Mutating a nanobody against Corynebacterium demethylmenaquinone methyltransferase

The target is demethylmenaquinone methyltransferase, or possibly one domain of it: MSNSFPPPPSAPEIARANRFHWDSDAEDYHRAHPEYLQGFNWCPEMLTEGEVRLLGDVSESRVLEIGCGSAPCSRWLAEDGVGFITAFDLSAGMLARAGKNHGAHLVQADALHLPYLDHSFEVAFSAFGAIPFIRDLDALFAEVSRVLVPGGRFVYSVNHPMRWIFVDDPNSFQVYASYFEEGYTEFDEAGTPTYAEFQHKVGDHIRALGKAGFIIEDMLEPEWPEELTQNWGQWSPERGRIFPGTAIFTARLPY

The starting nanobody (VHH) is: EVQLLESGGGLVQPGGSLRLSCAASGFIIINYEISWVRQAPGKGPEWVSGIHWKNDYEYYADSVKGRFTISRDNSKNTLYLQMNSLRAEDTAVYYCAKRPPRSFHGPGHYRGQGTLVTVSS

Predicted structure:
């Protein structure tokens, strides 16, 4: 490996890069995923909260959504009768697509510096949201733990950590990348970061949840439904029928 | 703006050679996973070869191993594909493609307009 790479970006540089990325890509993302964005889907496998109820009964709960995008999940919860829902995203461009009269309180915020008091929420969740864009999982989960009450629940879905090892061809099962790589950063010609994402291994999630005081209740790995014939990025029905594309973690703080 | 410009295609006889070029602008190729992808008439895209962004490991589809060589010239911000021992089934439009971010799952895939390679006797 030559010394030609720029140094790894700092947390502020990551946030700036990803804010600009999602501000610029919001239209294309919404054009690519119209059916997914019409309700509360946990993952590209189209597993809905209405079916699985991973959040439980939230009708008397204060709920936080982390990395909400245009907030389709929060909108669904508000319509389904959540007690109180607030949601945030780093990208103003993504939030702008939520429109007005959303039913949830939307905030532009950085997940590493949550603008909420300790013990403000009974439930926090992230549905295929901000977590892969944050390098410091320990810091993120410490903030989530801080804002949850004792007994509070944390539920989140991410790209399955193992999916990162495959070549960029949805019709191929060839592996090329190390599962042990930390992340991937893009730079412009001046060396300024323009995008960053981080592969957090399954073990990294487990350790970070434990460090933050969570009891891990479950890890779901949804199968790709037979009737779902569309690709999601480089993940395909062919890959999804034999290997999970998503991991969903459920956890709670002790009472 | 990100741009990828493929060149070097043409008509060649079986057993011949061609060298494809992909000039990148708007980003520095050493910091990205850039691949060669081809699309034969009437078929879907097929990944051909790539260079890992961090460790420079070269990887190839089984159909081209031993015949094709990927390389890059960082001073020219250019990716190359040296194609040797060409066969009729290598006939396709060849694209270089900047890999979309792994967490981004849109249909968007940054690639150029492509360059046609025809292998015909």

The binder's CDR1 lies along target Glu186 to Glu189, while CDR2 and the nearby framework cover a surface around target Tyr176 and Glu181. CDR3 reaches an aromatic region that includes target Trp22, Phe133, Trp164 and Tyr195, along with the acidic Glu197. Numbering is sequential along each chain and follows no antibody scheme. All structures and outcomes here are computed rather than measured.

The starting design is the first reference. One variant changes tyrosine 32 to lysine and arginine 102 to phenylalanine. Binder Tyr32 hydrogen bonds to the target Phe187 backbone, and Arg102 forms a salt bridge with target Glu181. Predicted binding is unchanged. Both interactions go, but the phenylalanine still lies against target Trp164 and Glu197, and binder Ile28 gains a backbone hydrogen bond to target Phe187, which may compensate.

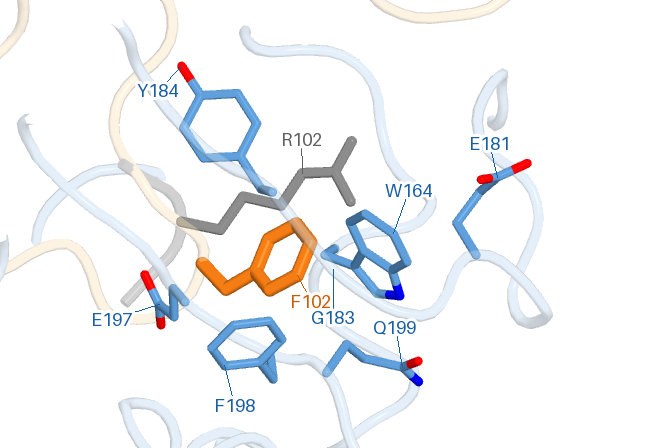
Arginine 102 to phenylalanine near target Trp164, Glu181 and Glu197, with the old side chain gray, the new one orange and target residues blue. Only one of the repeated predictions is pictured each time, with dashes for its possible hydrogen bonds; the description keeps to bonds found in a majority of the models.

Next come arginine 102 to serine and histidine 105 to serine. The arginine rests on target Trp164 and Glu197, and the histidine contacts target Asn159 and Trp232. The variant ranks about the same. Binder Ser102 finds target Trp22 and hydrogen bonds to Tyr195, perhaps offsetting the lost contacts, while binder Ser105 only grazes the surface.

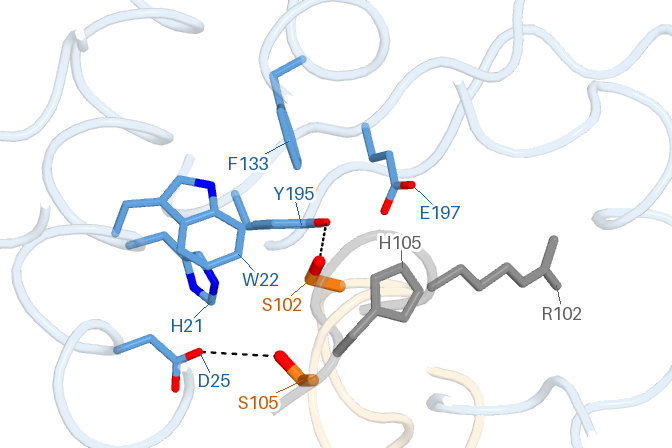
Serines replacing arginine 102 and histidine 105 near target Trp22 and Tyr195, with the old binder overlaid on the new pose.

Isoleucine 28 to leucine is paired with tyrosine 59 to leucine. The isoleucine skims target Glu189, and the tyrosine sits against target Tyr176. Predicted binding holds steady. Each leucine keeps its predecessor's contact, suggesting that an aliphatic side chain can serve at position 59.

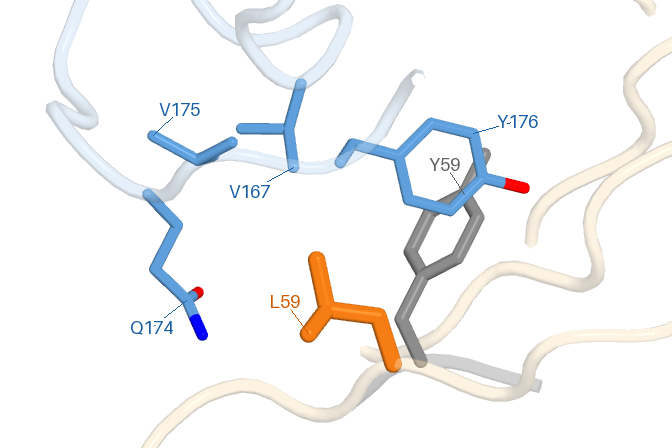
Tyrosine 59 to leucine beside target Val167 and Tyr176.

Another variant changes arginine 99 to tyrosine and proline 107 to aspartate, where the originals touch target Asp168 and Ala32, respectively. It ranks worse. The binder can no longer be placed reliably, so there are no new contacts to explain why.

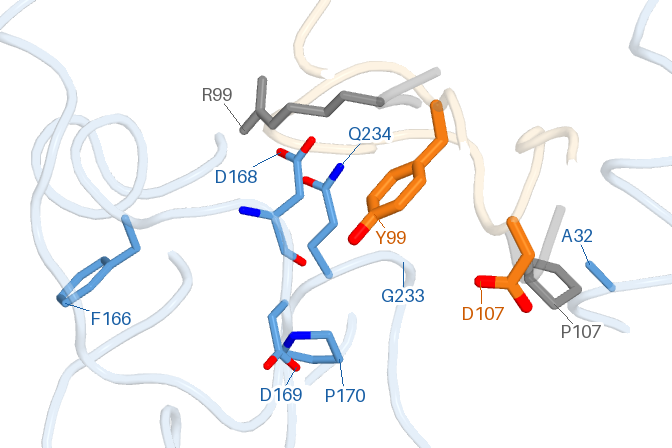
Arginine 99 to tyrosine and proline 107 to aspartate, with target Ala32 and Asp168.

Phenylalanine 104 to tyrosine comes with histidine 105 to serine. The phenylalanine lies against target Trp22 and Tyr29, and the histidine hydrogen bonds to target Asn159. Predicted binding is unchanged. The tyrosine makes only glancing contacts, while the serine touches target Trp232 and bonds through its backbone to target His33. These contacts do not clearly explain why the losses are tolerated.

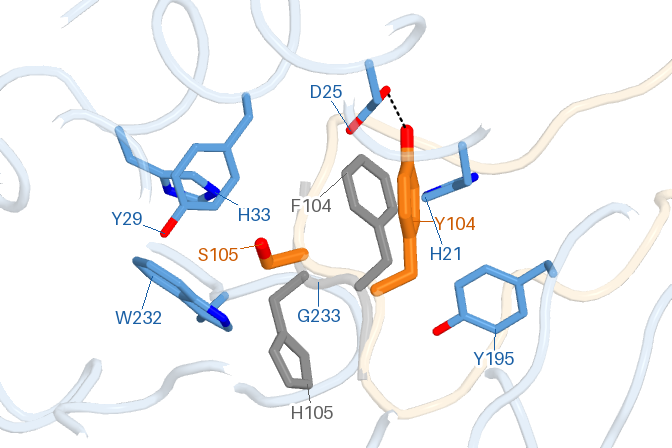
Phenylalanine 104 to tyrosine and histidine 105 to serine among target Tyr29, His33 and Trp232.

In CDR1, glycine 26 to histidine is combined with asparagine 31 to valine. The glycine's backbone hydrogen bonds to target Glu189, and the asparagine touches target Phe187. Predicted binding is reduced, and no dependable pose emerges. The loop may need glycine's backbone freedom, but either mutation could be responsible.

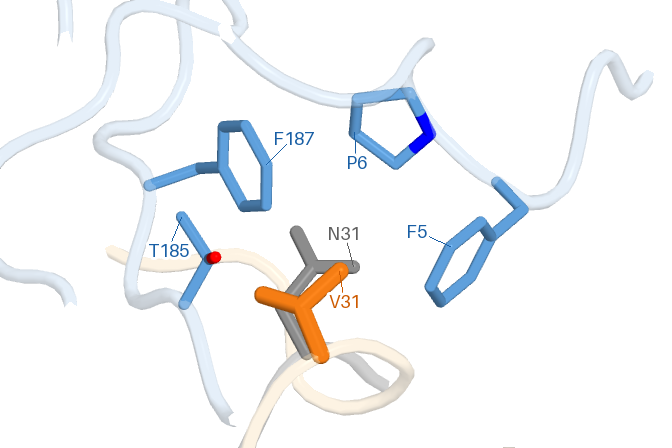
Asparagine 31 to valine near target Phe5, Pro6 and Phe187.

The next pairing is tyrosine 32 to alanine with phenylalanine 104 to tyrosine. The old tyrosine contacts target Glu186 and Phe187, and the phenylalanine contacts target Trp22 and Tyr29. This variant ranks better and becomes the reference. Binder Tyr104 now settles against target Phe128, Pro132 and Phe133 and hydrogen bonds to the backbone of Phe128 and Gly129. Binder Ile28 also pairs its backbone with target Phe187. Tyrosine suits a nonpolar patch with exposed backbone, but it brought no gain alongside binder Ser105, so any benefit seems to depend on context.

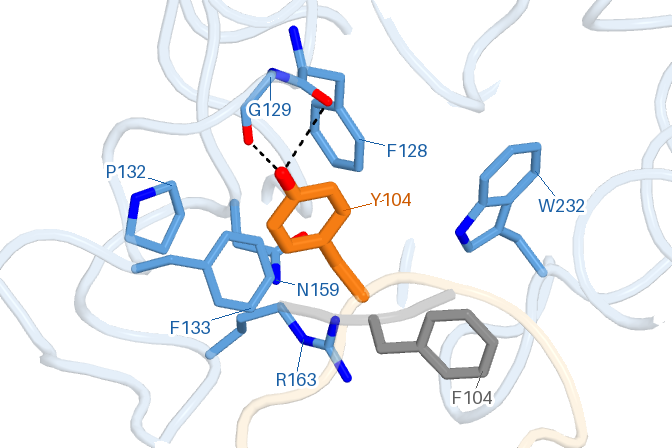
Phenylalanine 104 to tyrosine near target Phe128, Gly129 and Phe133, with the old binder overlaid on the new pose.

On this background come arginine 102 to serine, serine 103 to phenylalanine and histidine 105 to serine. The arginine lies on target Trp164 and Glu197, the serine makes little contact, and the histidine now touches target Tyr29 and His33. The ranking hardly moves. Binder Phe103 takes over the arginine's partners while Ser102 hydrogen bonds to target Tyr195, apparently an even trade.

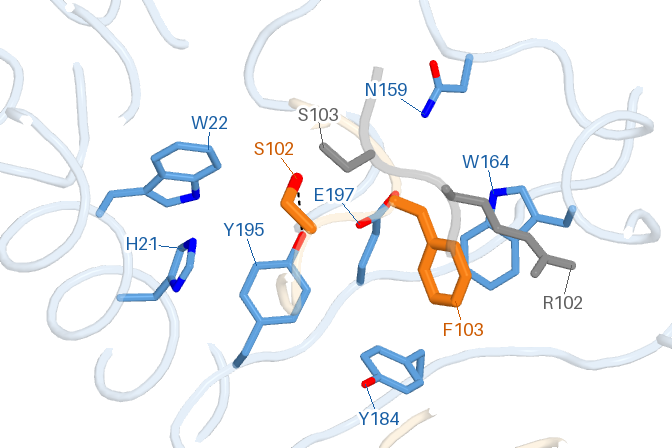
Arginine 102 to serine and serine 103 to phenylalanine near target Trp164, Tyr195 and Glu197, with the old binder superimposed.

Asparagine 31 to serine is tried with histidine 52 to arginine. The asparagine touches target Phe5, Pro6 and Phe187, and the histidine touches target Tyr176. Predicted binding is improved, and both mutations join the reference. The serine keeps both phenylalanine contacts. The arginine hydrogen bonds to target Tyr176, reaches Ala177 and forms a salt bridge with Glu181, although binder Lys54 loses its own bridge there. A long cationic side chain plausibly suits this aromatic and acidic surface, but neither mutation is tested alone.

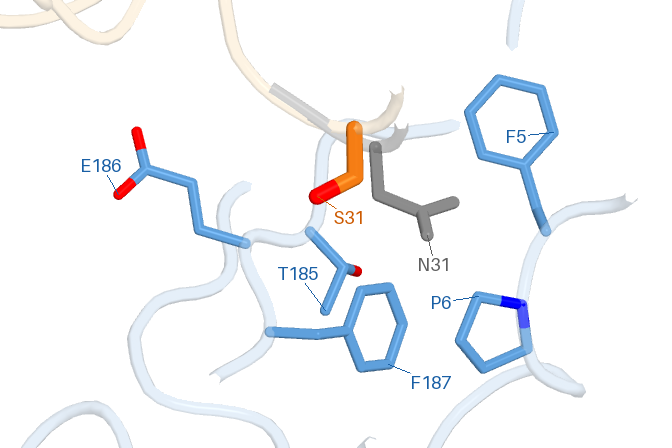
Asparagine 31 to serine beside target Phe5, Pro6 and Phe187.

Then come phenylalanine 27 to asparagine and tyrosine 59 to histidine. The phenylalanine only brushes target Phe187 to Glu189, while the tyrosine rests on target Val167 and Tyr176. This variant ranks far worse. The asparagine has no lasting contact, the histidine keeps only target Tyr176, and binder Gly26 and Ile28 lose their backbone hydrogen bonds to the target. Binder Phe27 may support the shape of CDR1 from within.

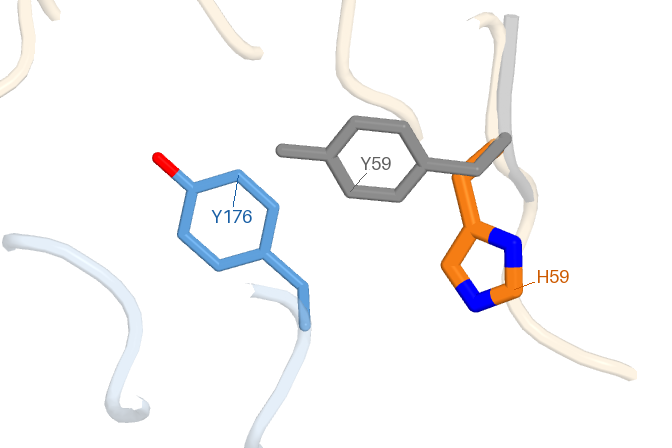
Tyrosine 59 to histidine beside target Tyr176, with the old binder superimposed.

Proline 101 to serine is combined with histidine 109 to arginine. The proline sits against target Trp164 and Tyr184, and the histidine just reaches target Asp28. Predicted binding is unchanged. The serine hydrogen bonds to target Tyr195, and the arginine forms salt bridges with target Asp25 and Asp28. The cost of stripping water from those charges may cancel the gain.

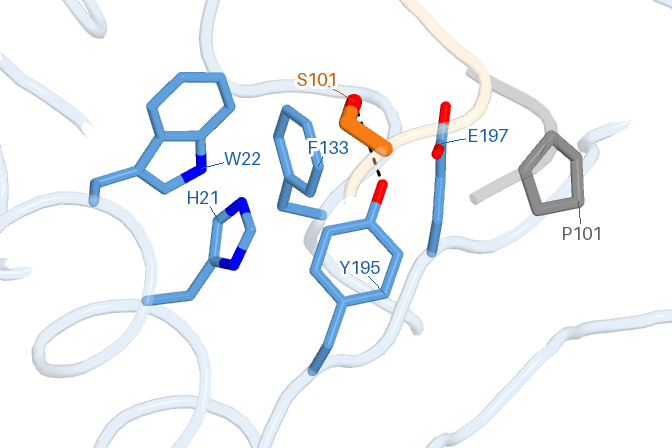
Proline 101 to serine near target Trp22 and Tyr195, with the old binder superimposed.

A triple variant changes glutamate 33 to isoleucine, lysine 98 to histidine and arginine 102 to tyrosine. The glutamate hydrogen bonds to target Tyr176, while the lysine and arginine form salt bridges with target Glu186 and Glu197, respectively. It ranks level with the reference. The isoleucine touches target Asp168 and Tyr184, the histidine hydrogen bonds to target Glu186, and the tyrosine lies along target Arg163 and Trp164. Packing and hydrogen bonds seem able to replace those charge pairs.

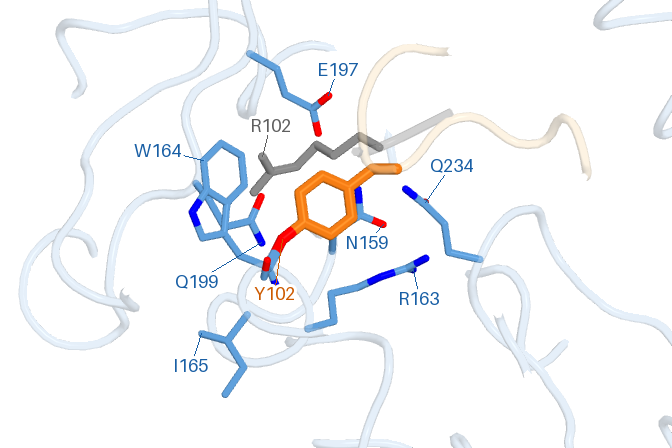
Arginine 102 to tyrosine among target Arg163, Trp164 and Glu197.

Tyrosine 57 to asparagine comes with arginine 99 to glutamate. The old residues contact target Tyr176 and Gln234, respectively. The pair is predicted to diminish binding. The asparagine makes no stable contact, and the glutamate sits loosely near target Asp168 and Glu186. Lost aromatic packing and charge repulsion are both plausible causes.

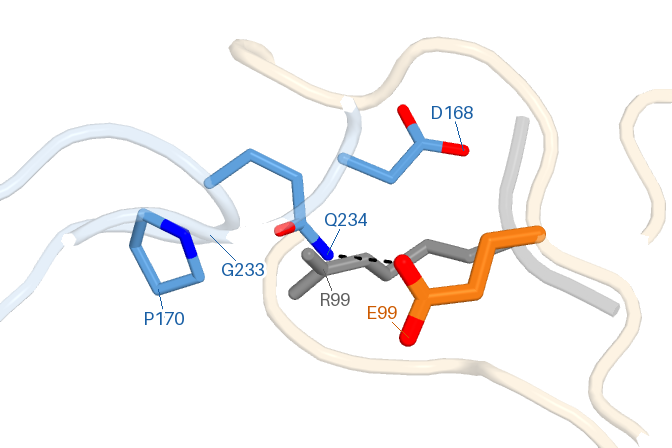
Arginine 99 to glutamate near target Asp168 and Gln234.

Phenylalanine 27 to serine is paired with tyrosine 57 to lysine. The phenylalanine lightly touches target Phe187 to Glu189, and the tyrosine leans on target Tyr176. Predicted binding is sharply reduced. The serine hydrogen bonds to the target Phe187 backbone, but the lysine finds no steady partner. Both positions also change in earlier variants that rank worse, suggesting that one or both rings matter.

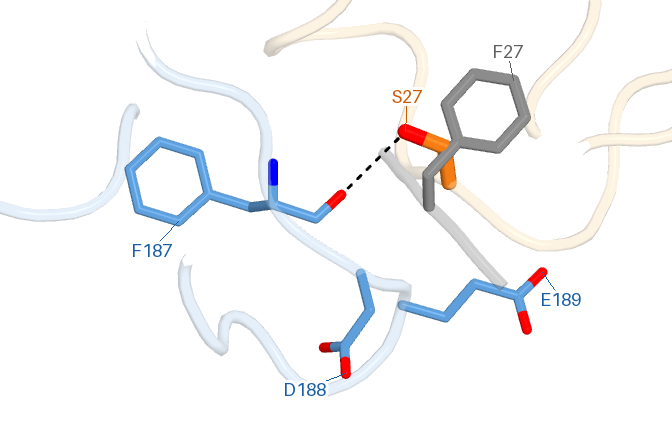
Phenylalanine 27 to serine beside target Phe187, Asp188 and Glu189.

In CDR3, a variant combines proline 101 to glycine, arginine 102 to glycine and serine 103 to phenylalanine. The proline touches target Trp164 and Tyr184, the arginine bonds to target Asn159 and Glu197, and the serine skims target Gly233 and Gln234. Predicted binding is improved, making this the reference. Binder Phe103 lies against target Trp164, with backbone hydrogen bonds to Arg163 and Glu197, and the binder Gly102 backbone bonds to target Tyr195. The same phenylalanine brought no gain earlier, so the flexible glycines may help it settle, though the backgrounds differ elsewhere too.

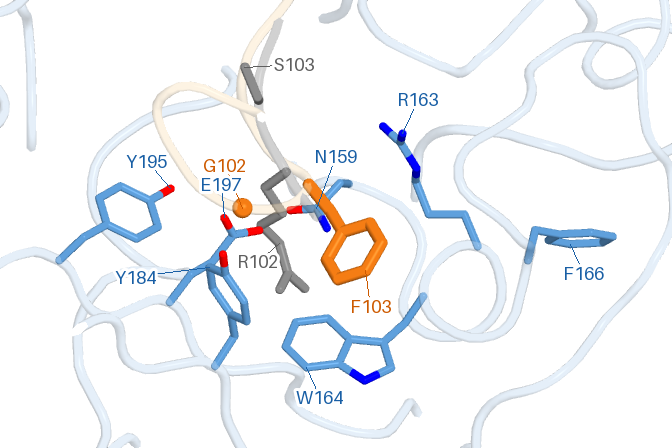
Arginine 102 to glycine and serine 103 to phenylalanine among target Arg163, Trp164, Tyr195 and Glu197.

That variant is the best overall, ranking far better than the start with a confidently predicted interface. It carries Ser31, Ala32, Arg52, Gly101, Gly102, Phe103 and Tyr104: EVQLLESGGGLVQPGGSLRLSCAASGFIIISAEISWVRQAPGKGPEWVSGIRWKNDYEYYADSVKGRFTISRDNSKNTLYLQMNSLRAEDTAVYYCAKRPGGFYHGPGHYRGQGTLVTVSS

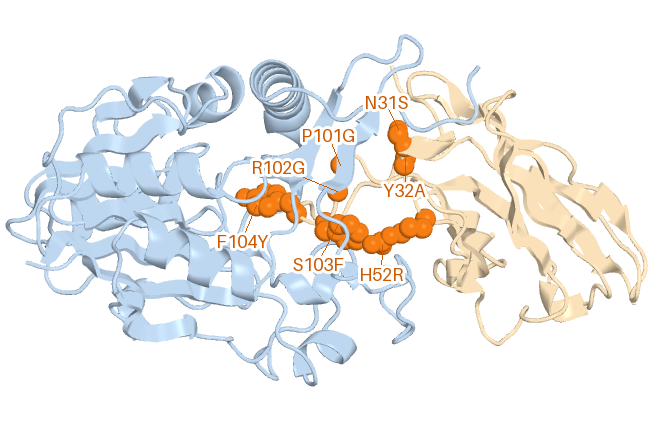
The final complex, with the target pale blue, the binder pale orange and the mutated side chains as orange spheres.

Against this target, the predictions favor aromatic residues in CDR3 preceded by small, flexible ones: binder Phe103 against target Trp164, and binder Tyr104 against target Trp22, Phe128 and Phe133. Around target Tyr176, they favor binder Arg52, a retained Tyr57, and tyrosine or leucine at 59. In CDR1 they favor small residues at 31 and 32, with the Gly26 and Ile28 backbones bonding to target Glu189 and Phe187.

Because the mutations come in groups, these assignments are inferences. With that caveat, the predictions argue against small polar replacements for binder Phe27, removing the ring at 57, and acidic residues at 99 or 107, and they suggest caution in replacing Gly26 or Arg99. Binder position 102 accepts varied side chains, and extra salt bridges are no guarantee of better predicted binding.